# A minibinder against a Pedobacter response regulatory domain

## The starting design

The starting design is an 81-residue minibinder that rests on a response regulatory domain-containing protein from Pedobacter, mainly through its second and third helices and the loops that follow them.

Target sequence: MKVTILYIGRDPEITVVMQRLLNTREEWTGLTVCTDAEAVAICEAQPLDLVLLGNGITEDEEHELRKALTNLRPGLKIIQHYGGGSGLLYGEIAGALQ

Starting binder sequence: SPLSNRERFLEILIENSEKLKDSKKARKLFYKYFFGDDEEGVELTEKEFQAFLKAARNGSISEEDVGDVSDEDIDELLREV

Backbone model:
């Protein structure tokens, strides 16, 4: 089973790191973008199993992203990656995919 | 109020970036508390870690992005300074 994960970020250097990390496991295909327009375009072009919202996304941007992406793909799982006891990368991804 | 360990963790990394940028221990501690991966085989490279240190200095990541850091690991990070 292969899972497609989209990371939406703002910082290009962090986004490159996230692309490597999200492609370290054979069961994952990691896609990364730095803009909301790119995120919408990818979501329109292909199915996604999970969206990770990265650092630097404002509350208003998050609201509009969740609205737009859920409109395109009802039932799409969208999570924020935060630390603080529940921020384990694998745990967050595995939990959201269940 | 006093700084949380998450705030302390980032402050130590920011204030000591030049000394810590080459520290394998600091890099592993950062990975543990930022990503929390349960497998030991996935690590940041030095260049990747430096990108996160830069992001911390410019405010692109904050204590909200860091897990609850133990007192022991704060002490371990301080020993690298």
């Amino acid at each position: 089973m292969k899972v497609t994960i989209l990371y939406i970020g703002r910082d290009p250097e962090i986004t490159v790191v996230m692309q490597r990390l999200l492609n370290t496991r054979e069961e994952w295909t990691g896609l990364t973008v730095c803009t909301d327009a790119e995120a919408v375009a990818i979501c329109e072009a292909q199915p996604l199993d999970l969206v990770l919202l990265g650092n630097g996304i404002t509350e208003d941007e998050e609201h509009e992203l969740r609205k737009a992406l859920t409109n395109l793909r009802p039932g799409l799982k969208i999570i924020q990656h935060y630390g603080g006891g529940s921020g384990l990368l694998y745990g967050e991804i595995a939990g959201a995919l269940q | 109020s006093p700084l949380s360990n998450r705030e302390r963790f980032l402050e130590i990394l920011i204030e000591n970036s030049e000394k810590l940028k080459d520290s394998k221990k600091a890099r592993k501690l950062f990975y543990k508390y930022f990503f929390g991966d349960d497998e030991e085989g996935v690590e940041l490279t030095e260049k990747e870690f430096q990108a996160f240190l830069k992001a911390a200095r410019n405010g692109s990541i904050s204590e909200e992005d860091v897990g609850d850091v133990s007192d022991e690991d704060i002490d371990e990070l301080l020993r690298e300074v």

All structures and binding effects described here are computed, and none has been measured.

On binder helix 2, F35 lies against target M18, L21 and L89, while the backbone of F34 hydrogen-bonds to target H81. Helix 3 covers target I14 and V17, with salt bridges from binder E48 to target R20 and from binder K54 to target E13. The loop between these helices reaches target R20, R25 and Y90, and the loop after helix 3 meets target N55 and G83.

Each mutant carries one substitution and is compared with the incumbent, the best design up to that point, which is initially the starting design.

## The helical face and its connecting loop

The first mutant changes F to E at position 35, where the phenylalanine packs against target M18, L21 and L89 and shares a backbone hydrogen bond with L89. It is predicted to bind more weakly. The glutamate still reaches M18 and L21 and hydrogen-bonds to target H81, but loses its hold on L89. A carboxylate is probably a poor fit among these nonpolar side chains, where it must give up favorable contact with water.

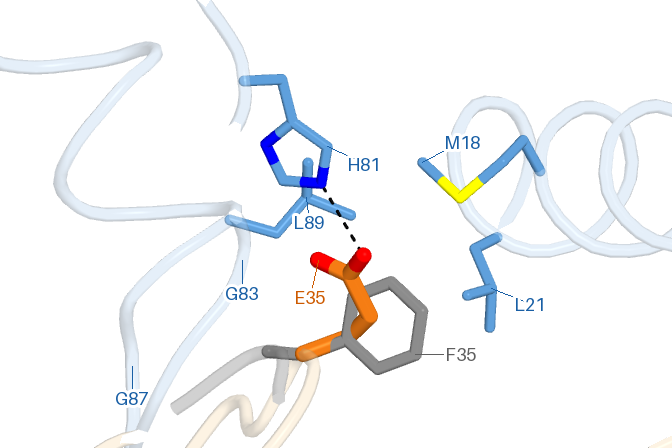
F to E at binder position 35, with the old side chain in gray, the new one in orange and target residues, including M18, L21, H81 and L89, in blue. Dashes in these pictures mark polar contacts in a single prediction; the text goes by what most predictions agree on, which may be fewer bonds.

One helical turn earlier, Y to Q at position 31 replaces a ring that leans on target L21. The substitution is predicted to be neutral, and the incumbent stays. Glutamine finds no lasting partner, while binder V42 picks up target Y90, so the tyrosine's contact appears dispensable. The bond from binder F34 to target H81 also disappears without evident net cost.

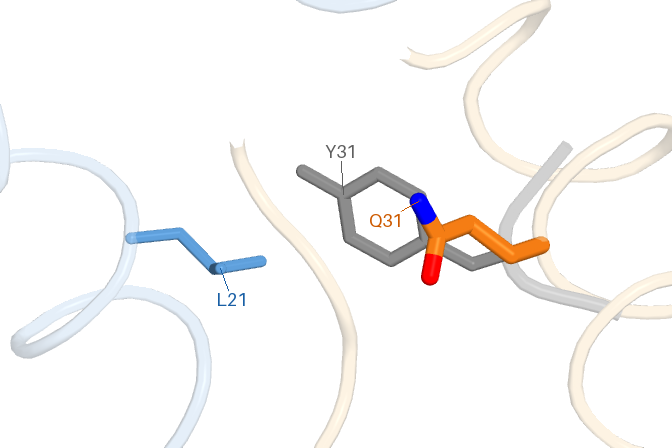
Y to Q at binder position 31, beside target L21.

On helix 3, E to S at position 48 removes a side chain that lies along target V17 and R20 and forms a salt bridge with R20. Predicted affinity is much lower. The mutant cannot be placed on the target with confidence, so there are no new contacts to interpret. Serine presumably lacks both the reach and the charge to engage the arginine.

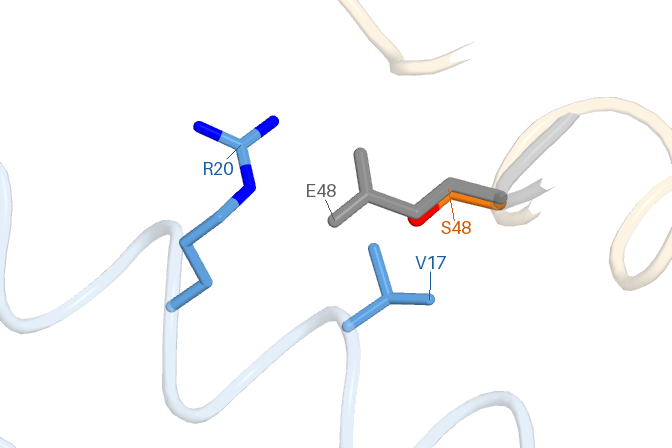
E to S at binder position 48, overlaid on the incumbent's pose, with target V17 and R20.

Just after helix 2, G to P at position 36 alters a residue that only grazes target L88. This is predicted to impair binding. Proline grazes L88 too, but the neighboring backbone bonds, binder F34 to target H81 and binder F35 to target L89, are lost. Its ring restricts the main chain and may prevent a conformation that glycine allows.

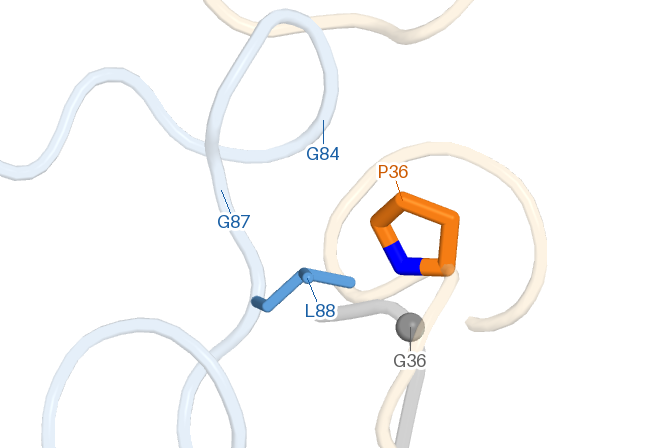
G to P at binder position 36, near target G84, G87 and L88.

In helix 1, R to T at position 6 shortens a side chain that just brushes target G84. The change is predicted to be tolerated, with no gain. Threonine makes no consistent contact, and the bond from binder F34 to target H81 again drops out. The arginine seems too peripheral to contribute much.

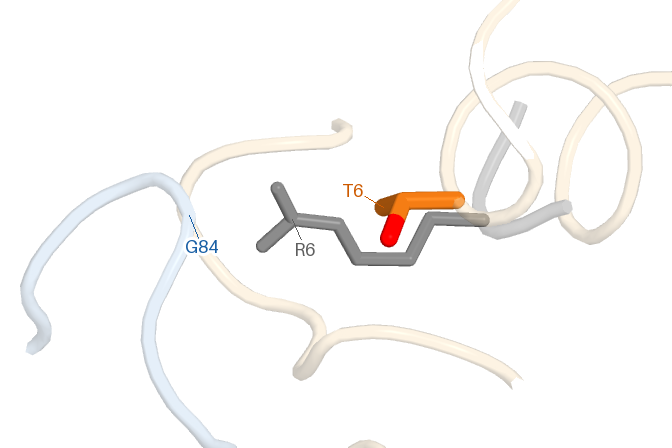
R to T at binder position 6, near target G84.

Back on helix 3, E to A at position 48 leaves a methyl group where glutamate meets target V17 and R20. The mutant is predicted to bind far more weakly, and no reliable binding arrangement emerges. Alanine favors helices more than serine does, which suggests that the trouble is the missing interaction with the target and not helix stability.

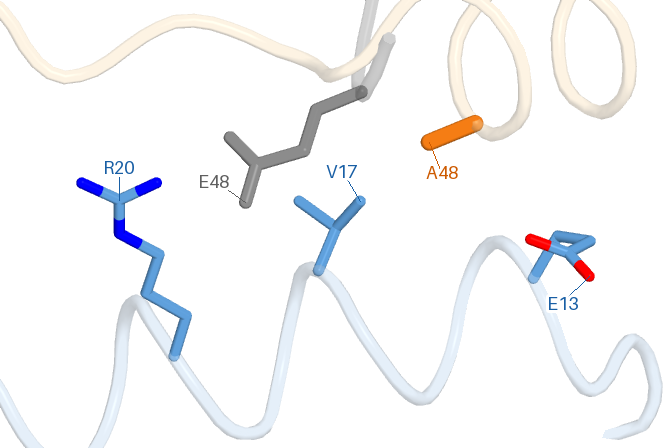
E to A at binder position 48, with target E13, V17 and R20.

In the connecting loop, V to I at position 42 enlarges a residue at the fringe of target L21 and T24. Predicted affinity is essentially unchanged, and the valine is kept. Isoleucine settles against T24, while binder F34 loses its bond to target H81. A little extra nonpolar contact at this edge apparently brings no net benefit.

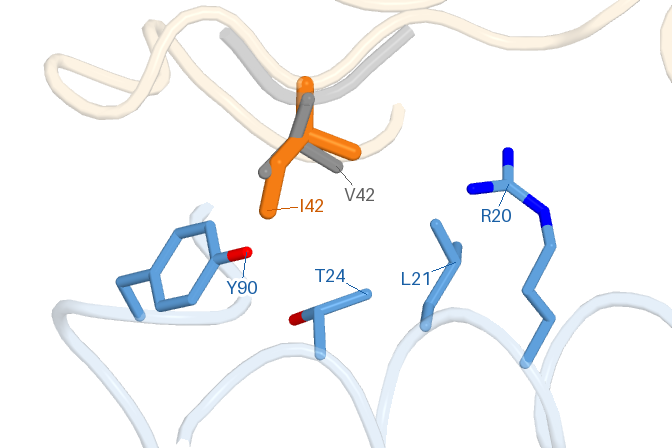
V to I at binder position 42, among target R20, L21, T24 and Y90.

D to K at position 37 reverses the charge of a residue that forms a salt bridge with target R25 and rests on target Y90. The reversal is predicted to be neutral and is not carried forward. Lysine gives up the bridge and only skims Y90. However, binder E39 now contacts R25, V42 reaches target T24, and E64 gains a backbone bond to target G84. These adjustments may offset the loss.

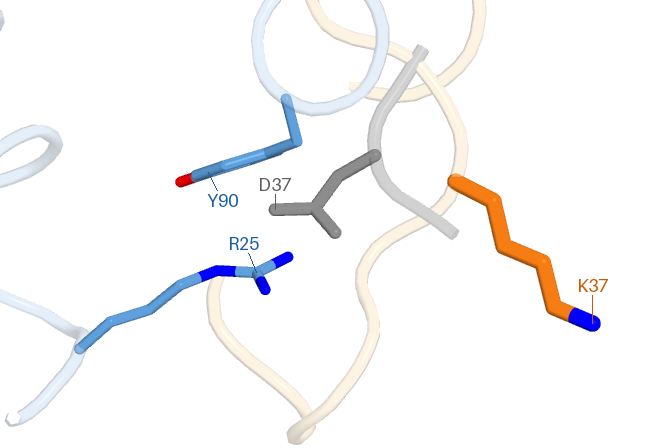
D to K at binder position 37, with target R25 and Y90.

E to Q at position 48 keeps the size of the side chain that pairs with target R20 but removes its charge. Predicted affinity is lower, though the drop is less severe than with serine or alanine. The binder shifts, and glutamine lies against target E13 and V17. Binder F35 moves onto V17, losing target M18 and its backbone bond to L89. The salt bridge therefore seems to help align the whole interface.

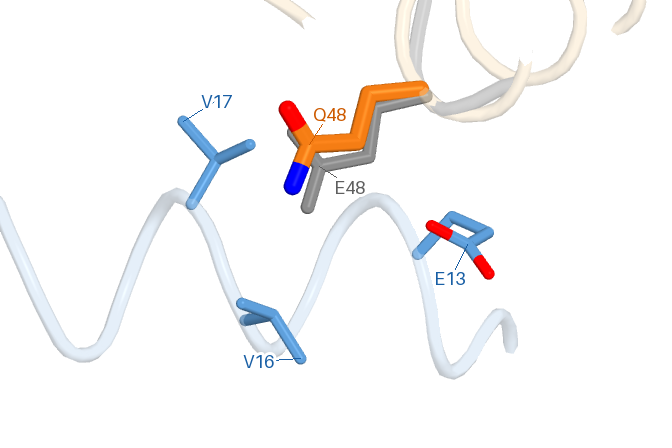
E to Q at binder position 48, with the incumbent overlaid on the mutant's pose and target E13, V16 and V17 drawn.

## The loop after helix 3 and the helical contacts

D to Y at position 65 puts an aromatic ring in place of an aspartate that hydrogen-bonds to target N55. The substitution is predicted to be deleterious. Tyrosine bonds to the N55 backbone and packs against target N55, H81 and Y82, while binder I61 loses N55 and binder F34 loses H81. The ring may crowd its neighbors, so that a larger footprint makes a poorer fit.

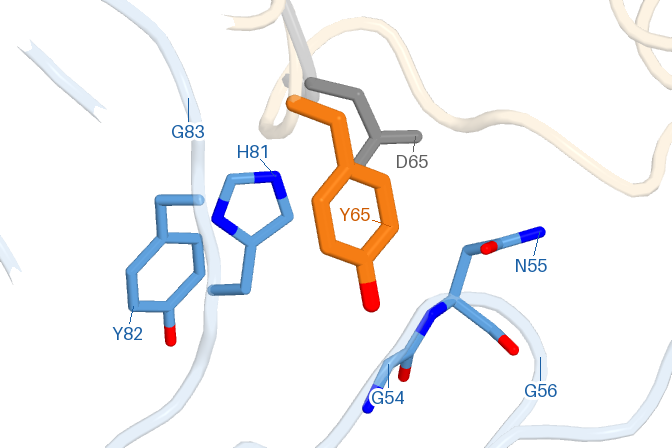
D to Y at binder position 65, with target N55, H81, Y82 and nearby glycines.

E to L at position 48 offers a purely nonpolar side chain where glutamate touches target V17 and bridges to R20. It is predicted to be severely damaging, and the position of the binder becomes uncertain. Leucine could in principle cover V17, but offers the arginine no polar partner. Taken together, the substitutions here suggest that a long polar side chain preserves part of the interaction and that the negative charge supplies the rest.

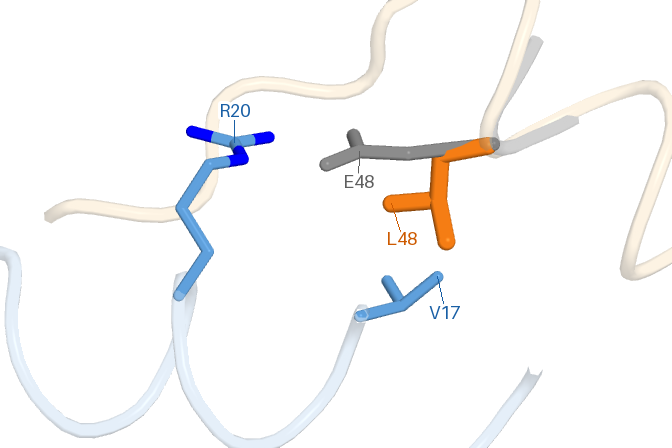
E to L at binder position 48, overlaid on the incumbent's pose, with target V17 and R20.

R to K at position 6 retains the positive charge on a residue in glancing contact with target G84. The mutant is predicted to bind about as tightly as the incumbent, which remains the starting design. Like threonine, lysine has no persistent target contact, reinforcing the view that this position matters little to the interface.

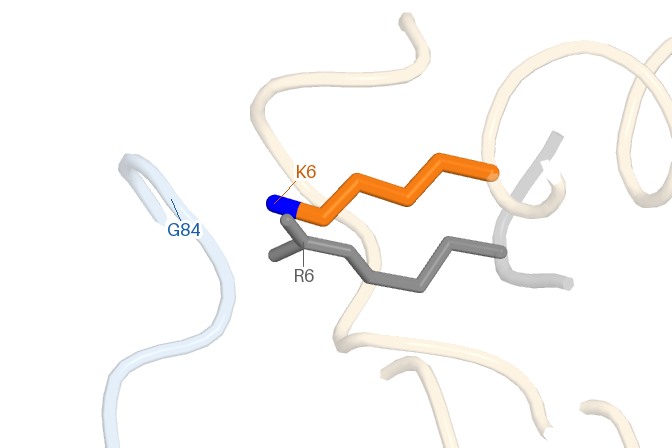
R to K at binder position 6, near target G84.

V to F at position 66 adds bulk to a loop residue that lightly touches target G83 and G84. The mutant is predicted to bind more tightly and becomes the incumbent. Phenylalanine is also only in light contact with these glycines. Nearby, binder S60 gains a backbone hydrogen bond to target N55 as binder D65 loses its bond to that residue. Direct contacts do not explain the gain, though the ring may influence how the loop settles.

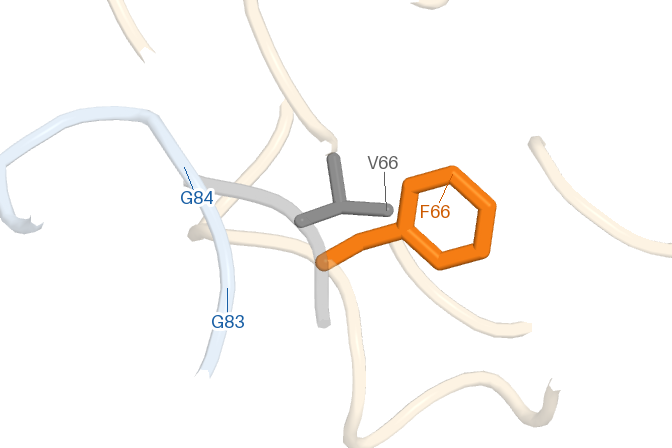
V to F at binder position 66, beside target G83 and G84.

With F66 in place, K to R at position 54 changes the basic residue that forms a salt bridge with target E13. This is predicted to be beneficial, and the mutant takes over as incumbent. Arginine keeps the bridge, binder A51 comes against E13, and binder G36 gains a backbone bond to target G87. The flat guanidinium group can engage both oxygens of a carboxylate, which may seat helix 3 more snugly.

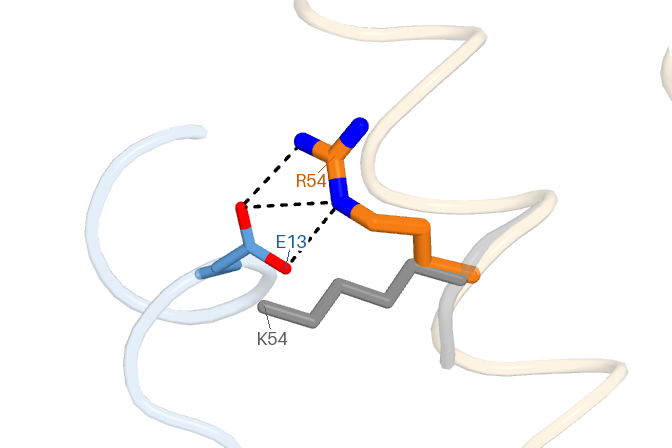
K to R at binder position 54, with target E13.

On the design carrying R54 and F66, F to I at position 35 puts a smaller, branched side chain at the site contacting target M18, L21 and L89. It is predicted to improve binding and is carried forward. Isoleucine gives up M18 but keeps L21, L89 and the backbone bond to L89, and its backbone also bonds to target H81. Binder V42 gains target Y90 and binder I61 gains target I14, although the G36 bond to target G87 goes. Unlike glutamate, isoleucine keeps the site nonpolar, and its compact shape may let the surrounding surfaces meet more closely.

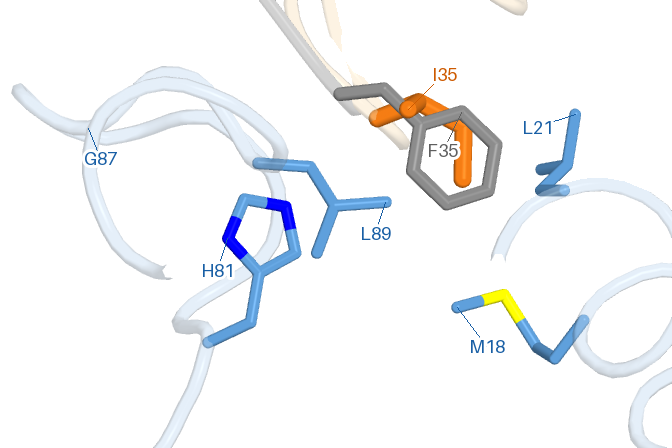
F to I at binder position 35, among target M18, L21, H81, G87 and L89.

## The loops around the rim

The incumbent now has I35, R54 and F66. I to V at position 61 trims one carbon from a side chain resting on target I14. Predicted affinity is lower. Valine only grazes target I14 and N55, and binder V42 comes away from target Y90. The extra reach of isoleucine is probably needed to cover I14.

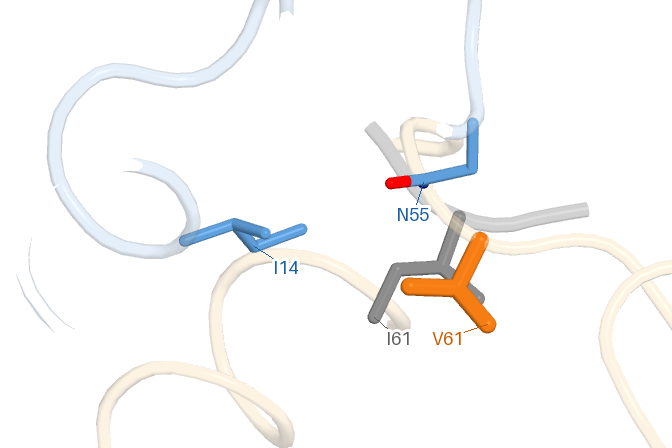
I to V at binder position 61, with target I14 and N55.

F to R at position 66 introduces a charge where the ring skims target Y82 and G83. The mutant is predicted to bind much more weakly. Arginine forms a salt bridge with target E92, but the binder shifts: F34 loses target H81, V42 loses target Y90, and S60 loses a hydrogen bond to target D11. The new bridge may draw the binder out of alignment, or the loop may depend on a nonpolar residue here, as both valine and phenylalanine are.

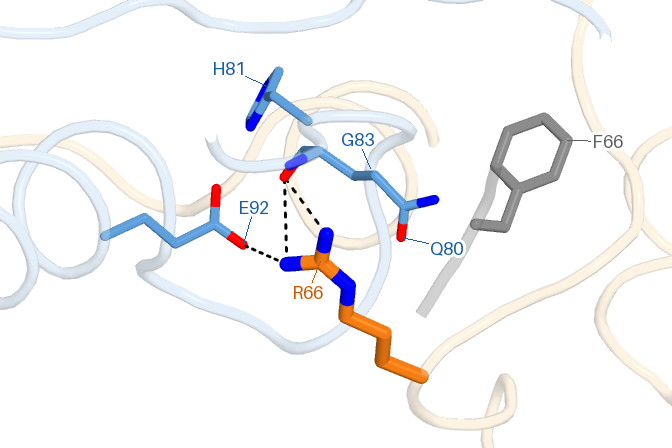
F to R at binder position 66, with the incumbent overlaid on the mutant's pose and target Q80, H81, G83 and E92 drawn.

In the connecting loop, D to S at position 38 shrinks and neutralizes a residue lying against target Y90. The substitution is predicted to be damaging. Serine still contacts Y90 and binder E40 gains a salt bridge to target R25, while binder V42 trades Y90 for target T24. Aspartate may help maintain the loop's shape, but the contacts give no clear explanation.

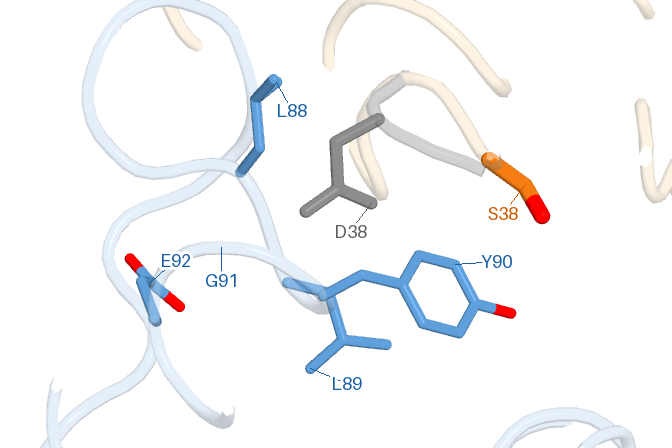
D to S at binder position 38, with target Y90 and its neighbors from L88 to E92.

D to K at position 37 is made again, this time on an incumbent in which the aspartate only brushes target L88. Here it is predicted to impair binding. Lysine brushes L88 as well, but binder I35 loses its backbone bond to target H81, and binder V42 moves from target Y90 to T24. The effect appears indirect: the loop seems to accommodate lysine in its starting arrangement, but less readily in this one.

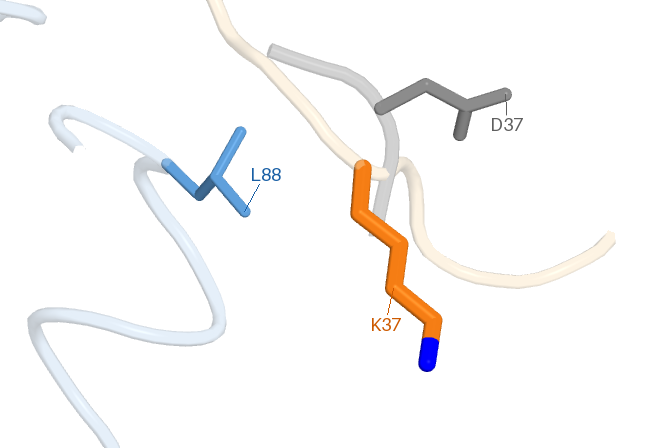
D to K at binder position 37, near target L88.

## The resulting complex

The best design overall combines F to I at position 35, K to R at position 54 and V to F at position 66. It is predicted to bind far more tightly than the starting design, and its interface is modelled with confidence.

Final binder sequence: SPLSNRERFLEILIENSEKLKDSKKARKLFYKYFIGDDEEGVELTEKEFQAFLRAARNGSISEEDFGDVSDEDIDELLREV

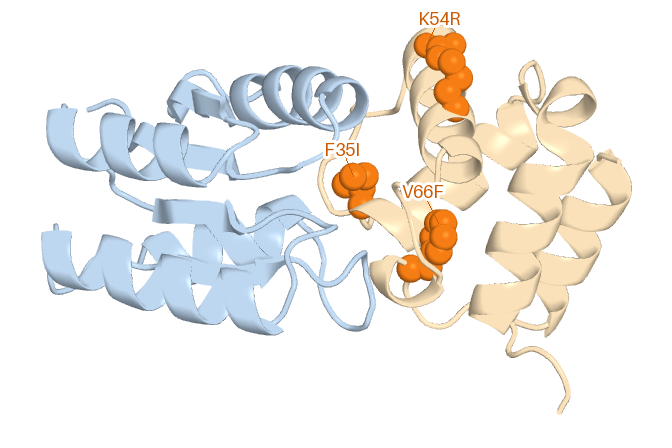
The whole final complex, with the target in pale blue, the binder in pale orange and the side chains that differ from the start as orange spheres.

## What the target wants

The predictions favor a nonpolar center flanked by matched charges. Binder E48, paired with target R20, appears especially important, since every replacement tried lowers predicted affinity. Against target E13, arginine is preferred to lysine at binder position 54. Position 35 calls for a nonpolar side chain against target L21 and L89, with isoleucine favored over phenylalanine. Binder I61 needs its full length to cover target I14. Binder F52 and A55 complete the packing over target I14 and V17, though neither is varied.

At the rim, the predictions favor phenylalanine at binder position 66, glycine at 36 and aspartate at 37, 38 and 65. In the final model, binder D38 and V42 rest on target Y90, E39 bridges to target R25, and S60 and D65 bond to target N55. Binder positions 6, 31 and 42 tolerate the substitutions tried on the starting design.

The changes to avoid are loss of the carboxylate at binder position 48, an acid at 35, proline at 36, tyrosine at 65 and arginine at 66. A new contact can come at the expense of the overall fit, and a substitution that is neutral in one design can lower predicted affinity in another.